# Mutating a nanobody against holo-[acyl-carrier-protein] synthase

The target is holo-[acyl-carrier-protein] synthase from Thermoprotei, an enzyme that attaches the phosphopantetheine arm to acyl carrier protein.

Target sequence: MGGRLILGVGVDIESVSRLRNIRASVRERMINRILTDKEKAYCLGRVDPYPCIVARFCVKEAFVKALGIKDSWSIPFRDVEVLGRPPTLSARGKAKEILDKLGAKKIHISLSHTSDYAVAMVIIEG

Starting nanobody (VHH): QVQLQESGGGLVQPGGSLRLSCAASGDISRILFIGWYRQSPGKQRELVATIFRSGGEDHVYSVKGRFTISRENAKNAWYLQMNSLKPEDTGVYYCHALSMSGTESWGQGTQVTVSS

Structure prediction before any mutation:
Amino acid sequence: MGGRLILGVGVDIESVSRLRNIRASVRERMINRILTDKEKAYCLGRVDPYPCIVARFCVKEAFVKALGIKDSWSIPFRDVEVLGRPPTLSARGKAKEILDKLGAKKIHISLSHTSDYAVAMVIIEG
Amino acid sequence: QVQLQESGGGLVQPGGSLRLSCAASGDISRILFIGWYRQSPGKQRELVATIFRSGGEDHVYSVKGRFTISRENAKNAWYLQMNSLKPEDTGVYYCHALSMSGTESWGQGTQVTVSS
Repeated sequence: MGGRLILGVGVDIESVSRLRNIRASVRERMINRILTDKEKAYCLGRVDPYPCIVARFCVKEAFVKALGIKDSWSIPFRDVEVLGRPPTLSARGKAKEILDKLGAKKIHISLSHTSDYAVAMVIIEG
Repeated sequence: QVQLQESGGGLVQPGGSLRLSCAASGDISRILFIGWYRQSPGKQRELVATIFRSGGEDHVYSVKGRFTISRENAKNAWYLQMNSLKPEDTGVYYCHALSMSGTESWGQGTQVTVSS
């Protein structure tokens, strides 16, 4: 039933330890600009929130890479939300508009982390 | 790594204007926010204005309405338009970038002097 079409793929890896060690005011600005309120509440409820936070940074960056757009600055990170167990990506606003224009039908994500690094992969299927 | 180079500083009279430029090179796609700090004589370096990759801006209230930060998408360049300059705006202005990884990059600074 129907063919599968990969519209884009993105991957991102980021340091957990670096986020842990930057100035607190800078870290708070990053978190508030990248995470939705629900993502923030979920990650901050964990004993060590930083792997959770950085993994979501990775998913959102991988998503932007998977879109293949020329100006990544046009996509608000908070238009993308990663929640659930297993985690799934939902999109709204500008991110959803672009997905609809691409004909996207399904978005696959996978993420993993250690205490030192997080990695995520995003596949956009149409 | 991101490399930043400032230009456009100089001597100006009170009430005058300057436009500072920041040229960025290297892994620019990973910049999360970029902007300007300044350091007045005998004081700590302070935030002046930043622009966020996802479309927000922050300004220090003392410069709000007088300074405008802007991005030139095609040229990897950011600008600080400084109007209605006052002697208290005197200092070294630094371009600053923060990447998604949390890495901060700084330019070498450009001197702005506002004297009557």

Residues are numbered sequentially along each chain, without an antibody numbering scheme. The target's site is largely helical and mixes hydrophobic residues (V26, M30, F57, W73, F77) with arginines (R18, R23, R29, R33) and acids (D12, E14, E61). The nanobody meets it with all three CDR loops and some framework.

All structures and binding outcomes here are computed predictions, not measurements. Each variant is made from the best design so far and compared with it.

## 1. F33R

F33R in CDR1 is a predicted loss. The phenylalanine lies against target R29, and arginine replaces that packing with a probably repulsive meeting of positive charges. Binder D58 and E104 also lose their salt bridges. The starting design stays.

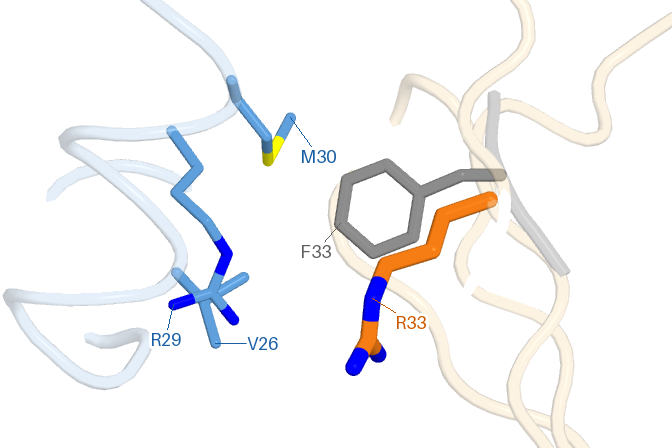
F33R near target V26, R29 and M30, with the old side chain gray, the new one orange and target residues blue. Throughout, dashed lines are the polar contacts of just the one model drawn; the text follows the consensus of the predictions, so the two can differ.

## 2. F52M/G56S

This CDR2 pair scores far below the starting design. Binder F52 packs against target R33, which G56 only grazes. The variant cannot be placed reliably on the target, so its contacts offer no explanation and neither mutation can be singled out.

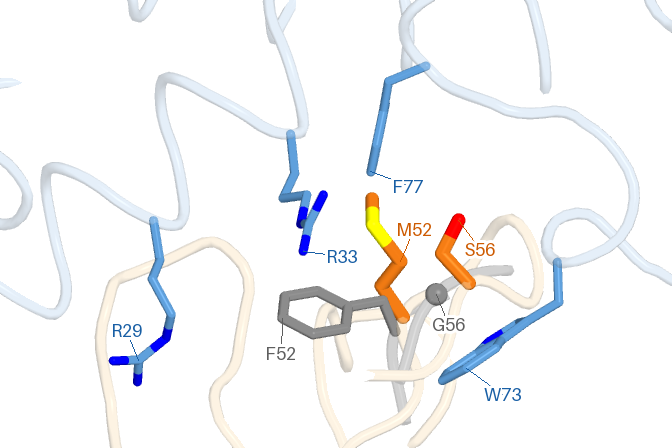
F52M/G56S with target R29, R33, W73 and F77.

## 3. F52Q

F52Q is predicted to be harmful. Glutamine still lies against target R33, but binder L32 trades target M30 and I34 for F57, and binder F33 leaves target R29. A flat aromatic ring may suit the arginine, and support nearby CDR1, better than a flexible amide.

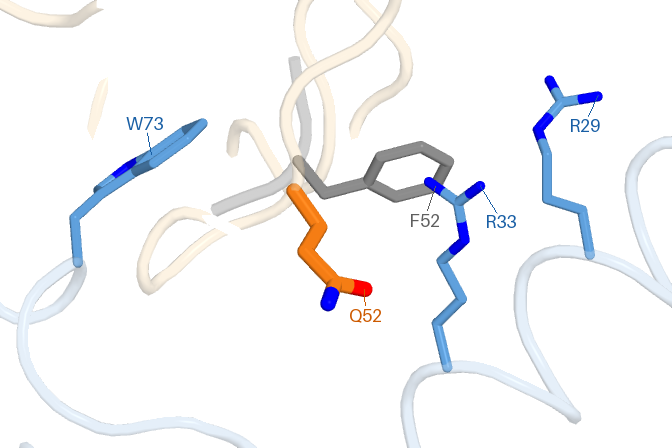
F52Q beside target R29, R33 and W73.

## 4. S99Y

S99Y in CDR3 is predicted to be harmless, scoring about level with the starting design. Serine and tyrosine both merely brush target M30, so the added ring apparently finds little to do. Polar contacts are gained and lost elsewhere, and the mutation is not kept.

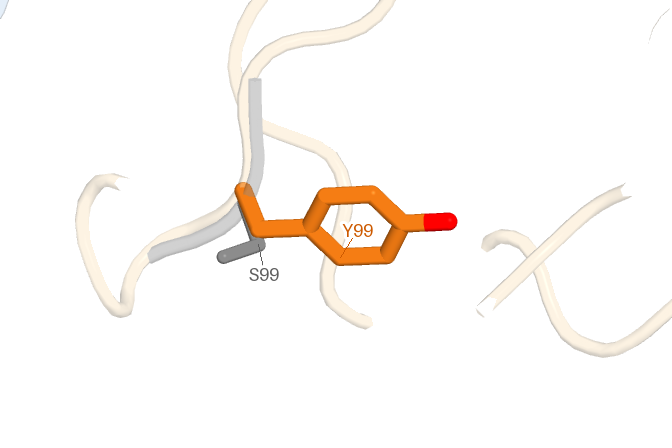
S99Y, with no target residue close enough to draw.

## 5. D58S

D58S is predicted to destabilize the complex. The CDR2 aspartate forms a salt bridge with target R33, whereas neutral serine makes no lasting contact. With no other contacts changing, the lost charge pairing is the likely cause.

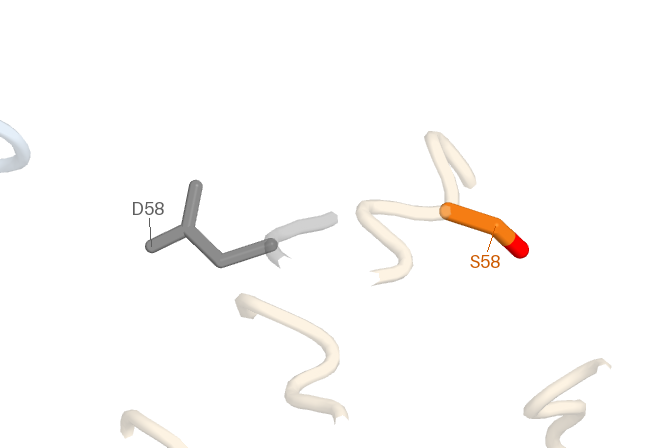
D58S, with the old binder laid onto the new pose and no target residue near enough to draw.

## 6. R30L

R30L brings a large predicted loss. In CDR1, R30 forms salt bridges with target D12 and E14, despite the positive target K65 nearby. Leucine cannot pair with acids, and no reliable binding pose emerges, suggesting that the arginine helps anchor the nanobody.

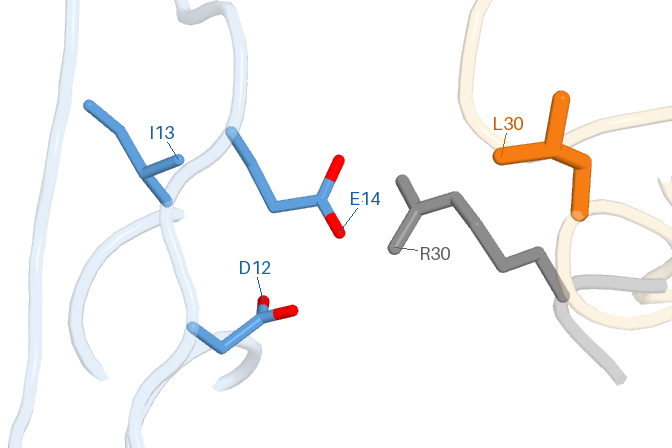
R30L beside target D12, I13 and E14.

## 7. I31W/R53T

Together, I31W and R53T are predicted to be very harmful. Binder I31 rests on target W73, while R53 in CDR2 pairs with target E61 and packs against W73 and F77. Both mutations alter the surface facing W73, but the new pose is too uncertain to show what goes wrong.

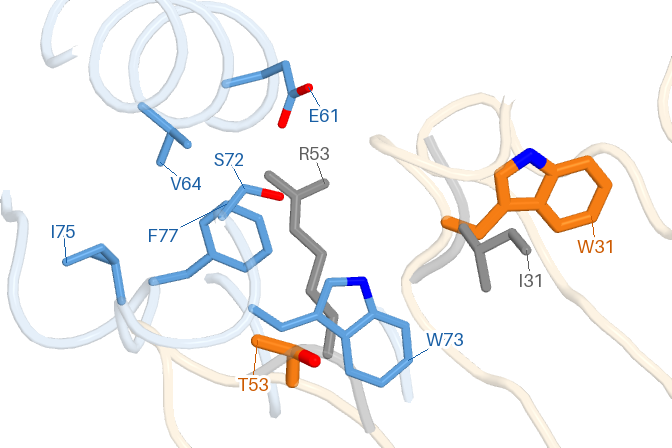
I31W/R53T laid onto the earlier design's pose, with target E61, S72, W73 and F77 among the residues drawn.

## 8. S101T/E104D

This CDR3 pair scores below the starting design. Binder T101 gains a backbone hydrogen bond to target R18, but D104 loses the glutamate's salt bridge with target R23. Aspartate may be too short to reach, though packing also changes elsewhere and neither mutation is tested alone.

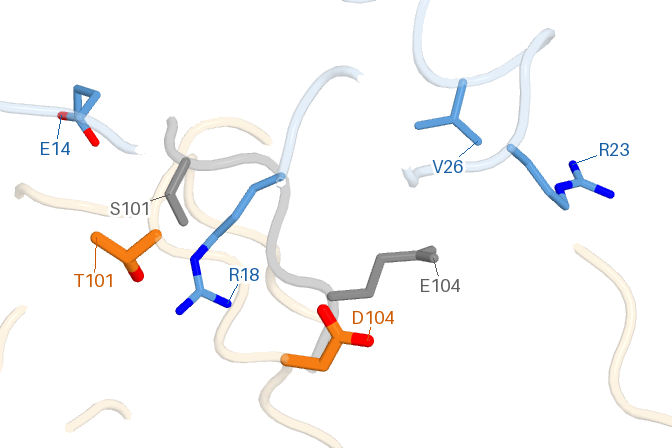
S101T/E104D with target E14, R18, R23 and V26.

## 9. F52I/R53K

F52I/R53K is a predicted loss. Isoleucine still packs against target R33, and lysine keeps the arginine's contacts with target E61, W73 and F77 while adding S72. The contacts do not explain the drop, although losing the ring at binder position 52 would fit the F52Q result.

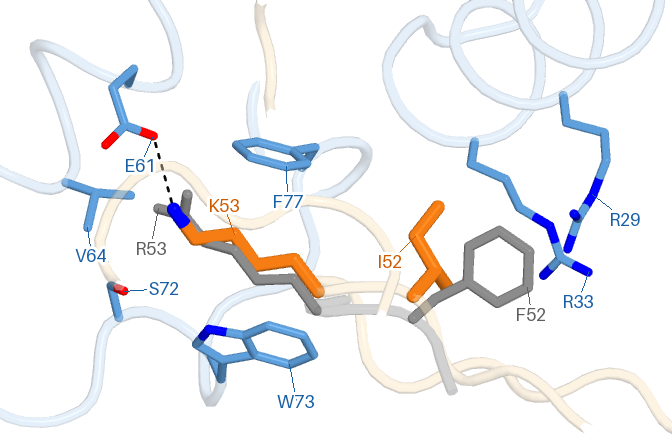
F52I/R53K among target R29, R33, E61, W73 and F77.

## 10. F52Q/R53G

Combining F52Q with R53G is predicted to destabilize the complex. Glutamine now only skims the target, and glycine trades the arginine's salt bridge and packing for a backbone hydrogen bond with target W73. The pose shifts, and binder R30 loses target D12 and approaches positive R18. Since F52Q alone scores below the start, glycine's share is unclear.

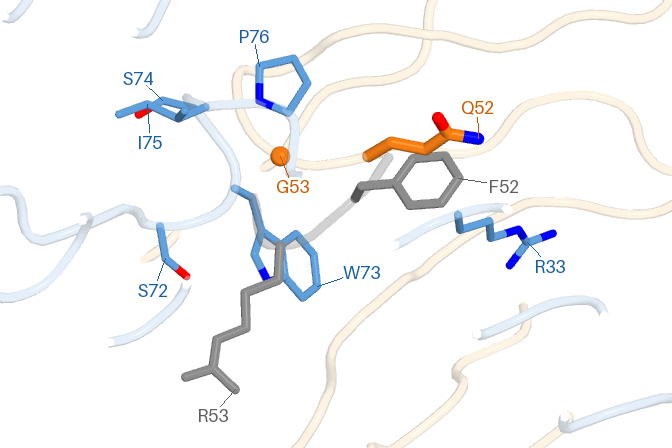
F52Q/R53G near target R33, W73 and P76, with the old binder laid onto the new pose.

## 11. D58E/G102F

D58E/G102F is a predicted gain and becomes the best design so far. Glutamate preserves the salt bridge with target R33. In CDR3, where glycine hardly meets the target, phenylalanine packs against target R18, L19, M30, V54 and F57. Filling this mostly hydrophobic pocket is a plausible explanation, though the two mutations are not separated.

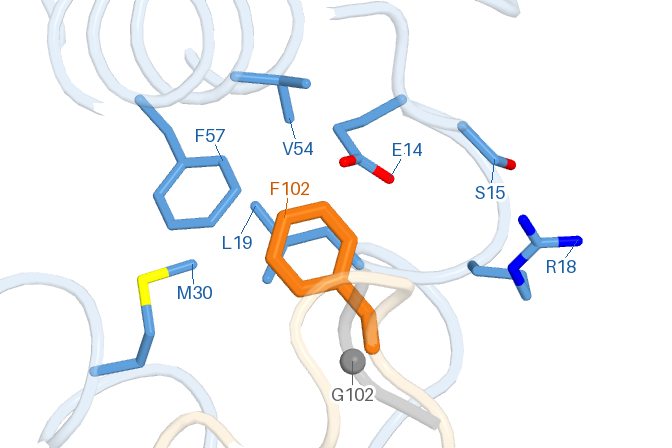
D58E/G102F, with target R18, L19, M30, V54 and F57 among the residues drawn.

## 12. R53A/M100Y

R53A/M100Y scores below the best design so far. Alanine keeps target W73 but gives up E61, S72 and F77. In CDR3, methionine packs against target F57 and E61, whereas tyrosine lies against E14, and binder R30 loses its salt bridge to that acid. Either reduced packing or the disturbed bridge could be responsible.

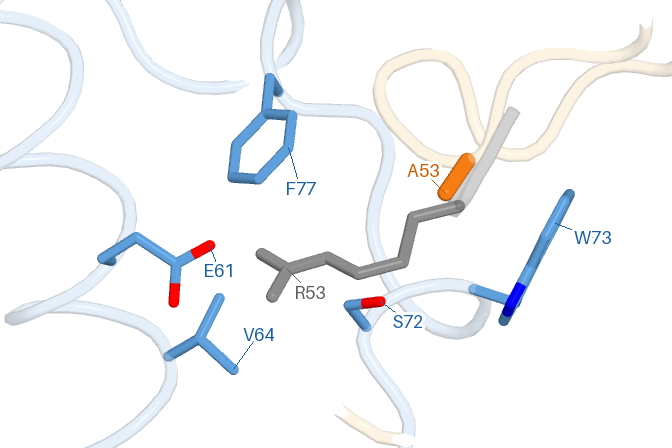
R53A with target E61, V64, S72, W73 and F77.

## 13. L32T/R53H

This pair is predicted to be harmful. Binder L32 packs against target I34, F57 and F77, while the smaller, polar threonine makes only glancing contacts. Histidine keeps the arginine's packing but swaps the salt bridge with target E61 for hydrogen bonding to S72. The loosened hydrophobic patch may be costly, but its effect is not isolated.

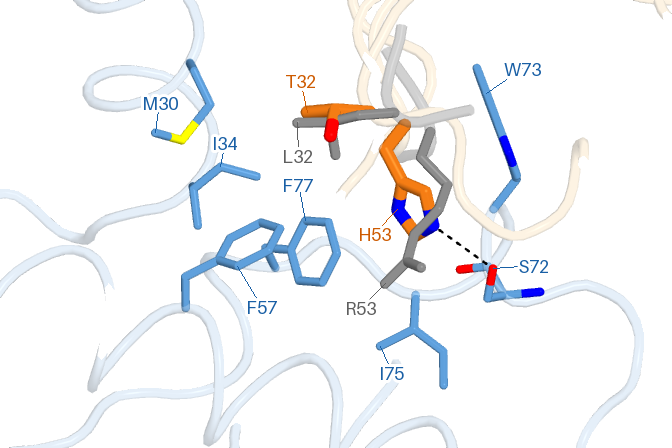
L32T/R53H with target I34, F57, S72, W73 and F77.

## 14. F52Y

F52Y is predicted to be harmless, with no clear gain, and is not kept. Tyrosine stays against target R33, while binder F33 takes over the packing on target R29. Alongside the predicted loss with glutamine, this suggests that the aromatic ring matters and an added hydroxyl is tolerated.

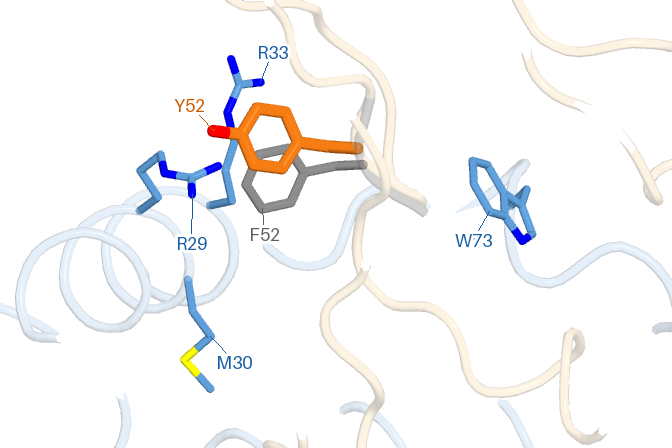
F52Y beside target R29, M30, R33 and W73.

## 15. H96W

H96W in CDR3 is predicted to stabilize the complex and is carried forward. Both residues pack against target V26, but tryptophan's larger, more hydrophobic ring probably covers it better. Binder F33 also moves from V26 to target R29 and R33, which may contribute.

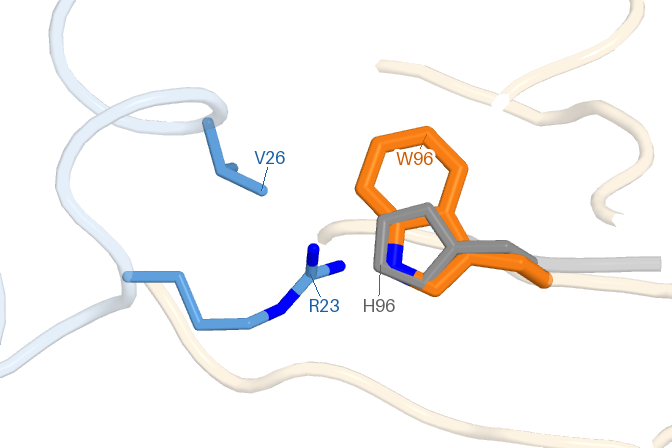
H96W next to target R23 and V26.

## 16. I28V/R53P

I28V/R53P scores about level with the best design so far and is not kept. Neither residue at binder position 28 holds a contact. Proline loses the salt bridge with target E61 yet still packs against W73 and F77, and binder R30 regains target D12. The E61 bridge therefore looks dispensable in this setting.

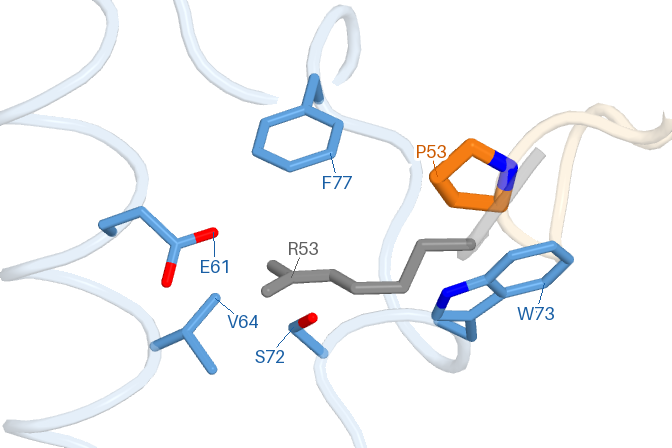
R53P with target E61, V64, S72, W73 and F77.

## 17. R53P/S54G

R53P/S54G is predicted to be helpful and becomes the best design so far. Proline again packs against target W73 and F77. Serine rests on target P76, whereas glycine forms a backbone-to-backbone hydrogen bond with W73, perhaps because it lets the loop turn more tightly. Comparison with variant 16 points toward S54G, although that variant also carries I28V and glycine is untested without proline.

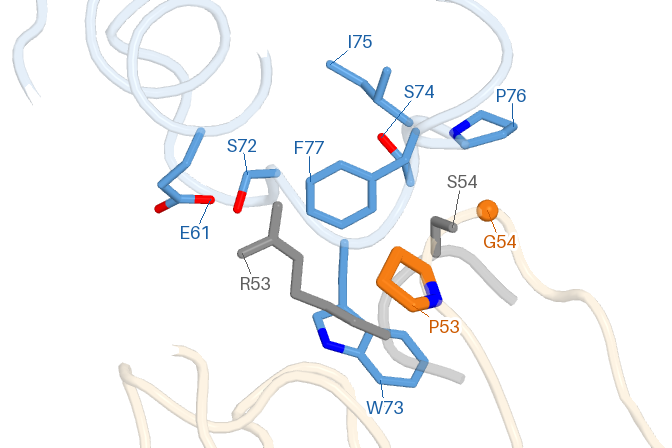
R53P/S54G near target E61, W73, P76 and F77.

## 18. L98V/E104G

This CDR3 pair scores far below the best design so far. Binder L98 packs against target V26, while valine contacts M30 instead. Glycine gives up the glutamate's packing on target I22 and R23 and its salt bridge with R23, to which binder Y37 also loses a hydrogen bond. Releasing R23 probably hurts, as it may in variant 8, but L98V could share the blame.

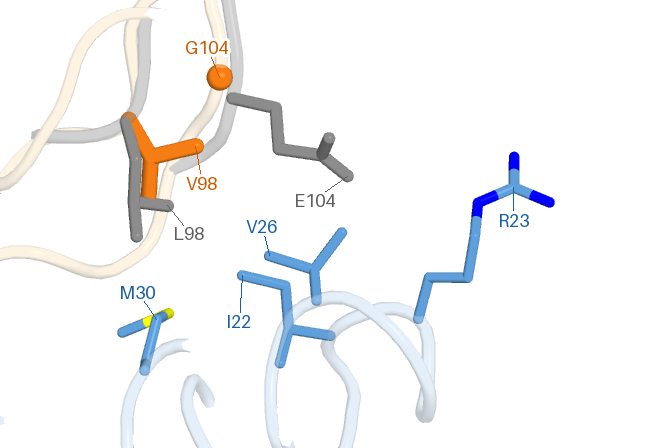
L98V/E104G with target I22, R23, V26 and M30.

## The final design

Variant 17 is the best overall. It carries R53P/S54G/D58E/H96W/G102F and scores far above the start, with a confidently predicted interface.

Final sequence: QVQLQESGGGLVQPGGSLRLSCAASGDISRILFIGWYRQSPGKQRELVATIFPGGGEEHVYSVKGRFTISRENAKNAWYLQMNSLKPEDTGVYYCWALSMSFTESWGQGTQVTVSS

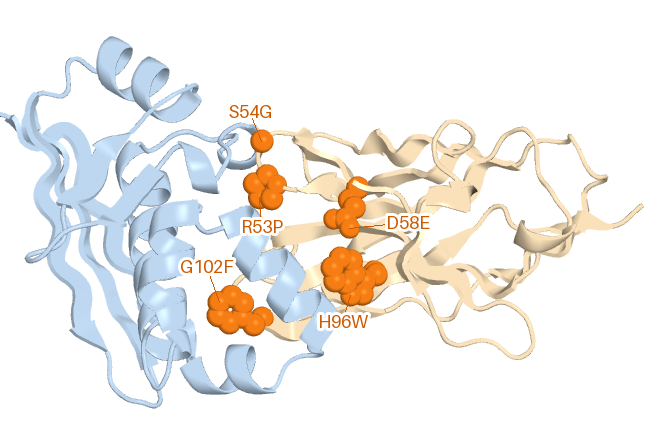
The final complex, with the target pale blue, the binder pale orange and side chains that differ from the start as orange spheres.

## What this target wants from a binder

The predictions favor complementary charges around a well-filled hydrophobic center. Binder position 30 suits arginine, facing target D12 and E14. Position 58 suits an acid, which pairs with target R33 earlier and R29 in the final model. Glutamate at 104 reaches target R23, although the evidence here comes from paired mutations.

Aromatic rings are favored at binder positions 33 and 52, against target R29 and R33, and tryptophan at 96, against V26. The best design also places F102 in the pocket by target L19, M30, V54 and F57, with hydrophobic L32, L98 and M100 completing the packing. Beside target W73 and F77, the predictions favor proline and glycine together at binder positions 53 and 54, with no need for a salt bridge to E61.

They argue against arginine at binder position 33, removing the charge at 30 or 58, dropping the ring at 52 and, less certainly, shortening 32, 98 or 104. Extra bulk where the binder hardly meets the target, as at 99, brings no predicted gain.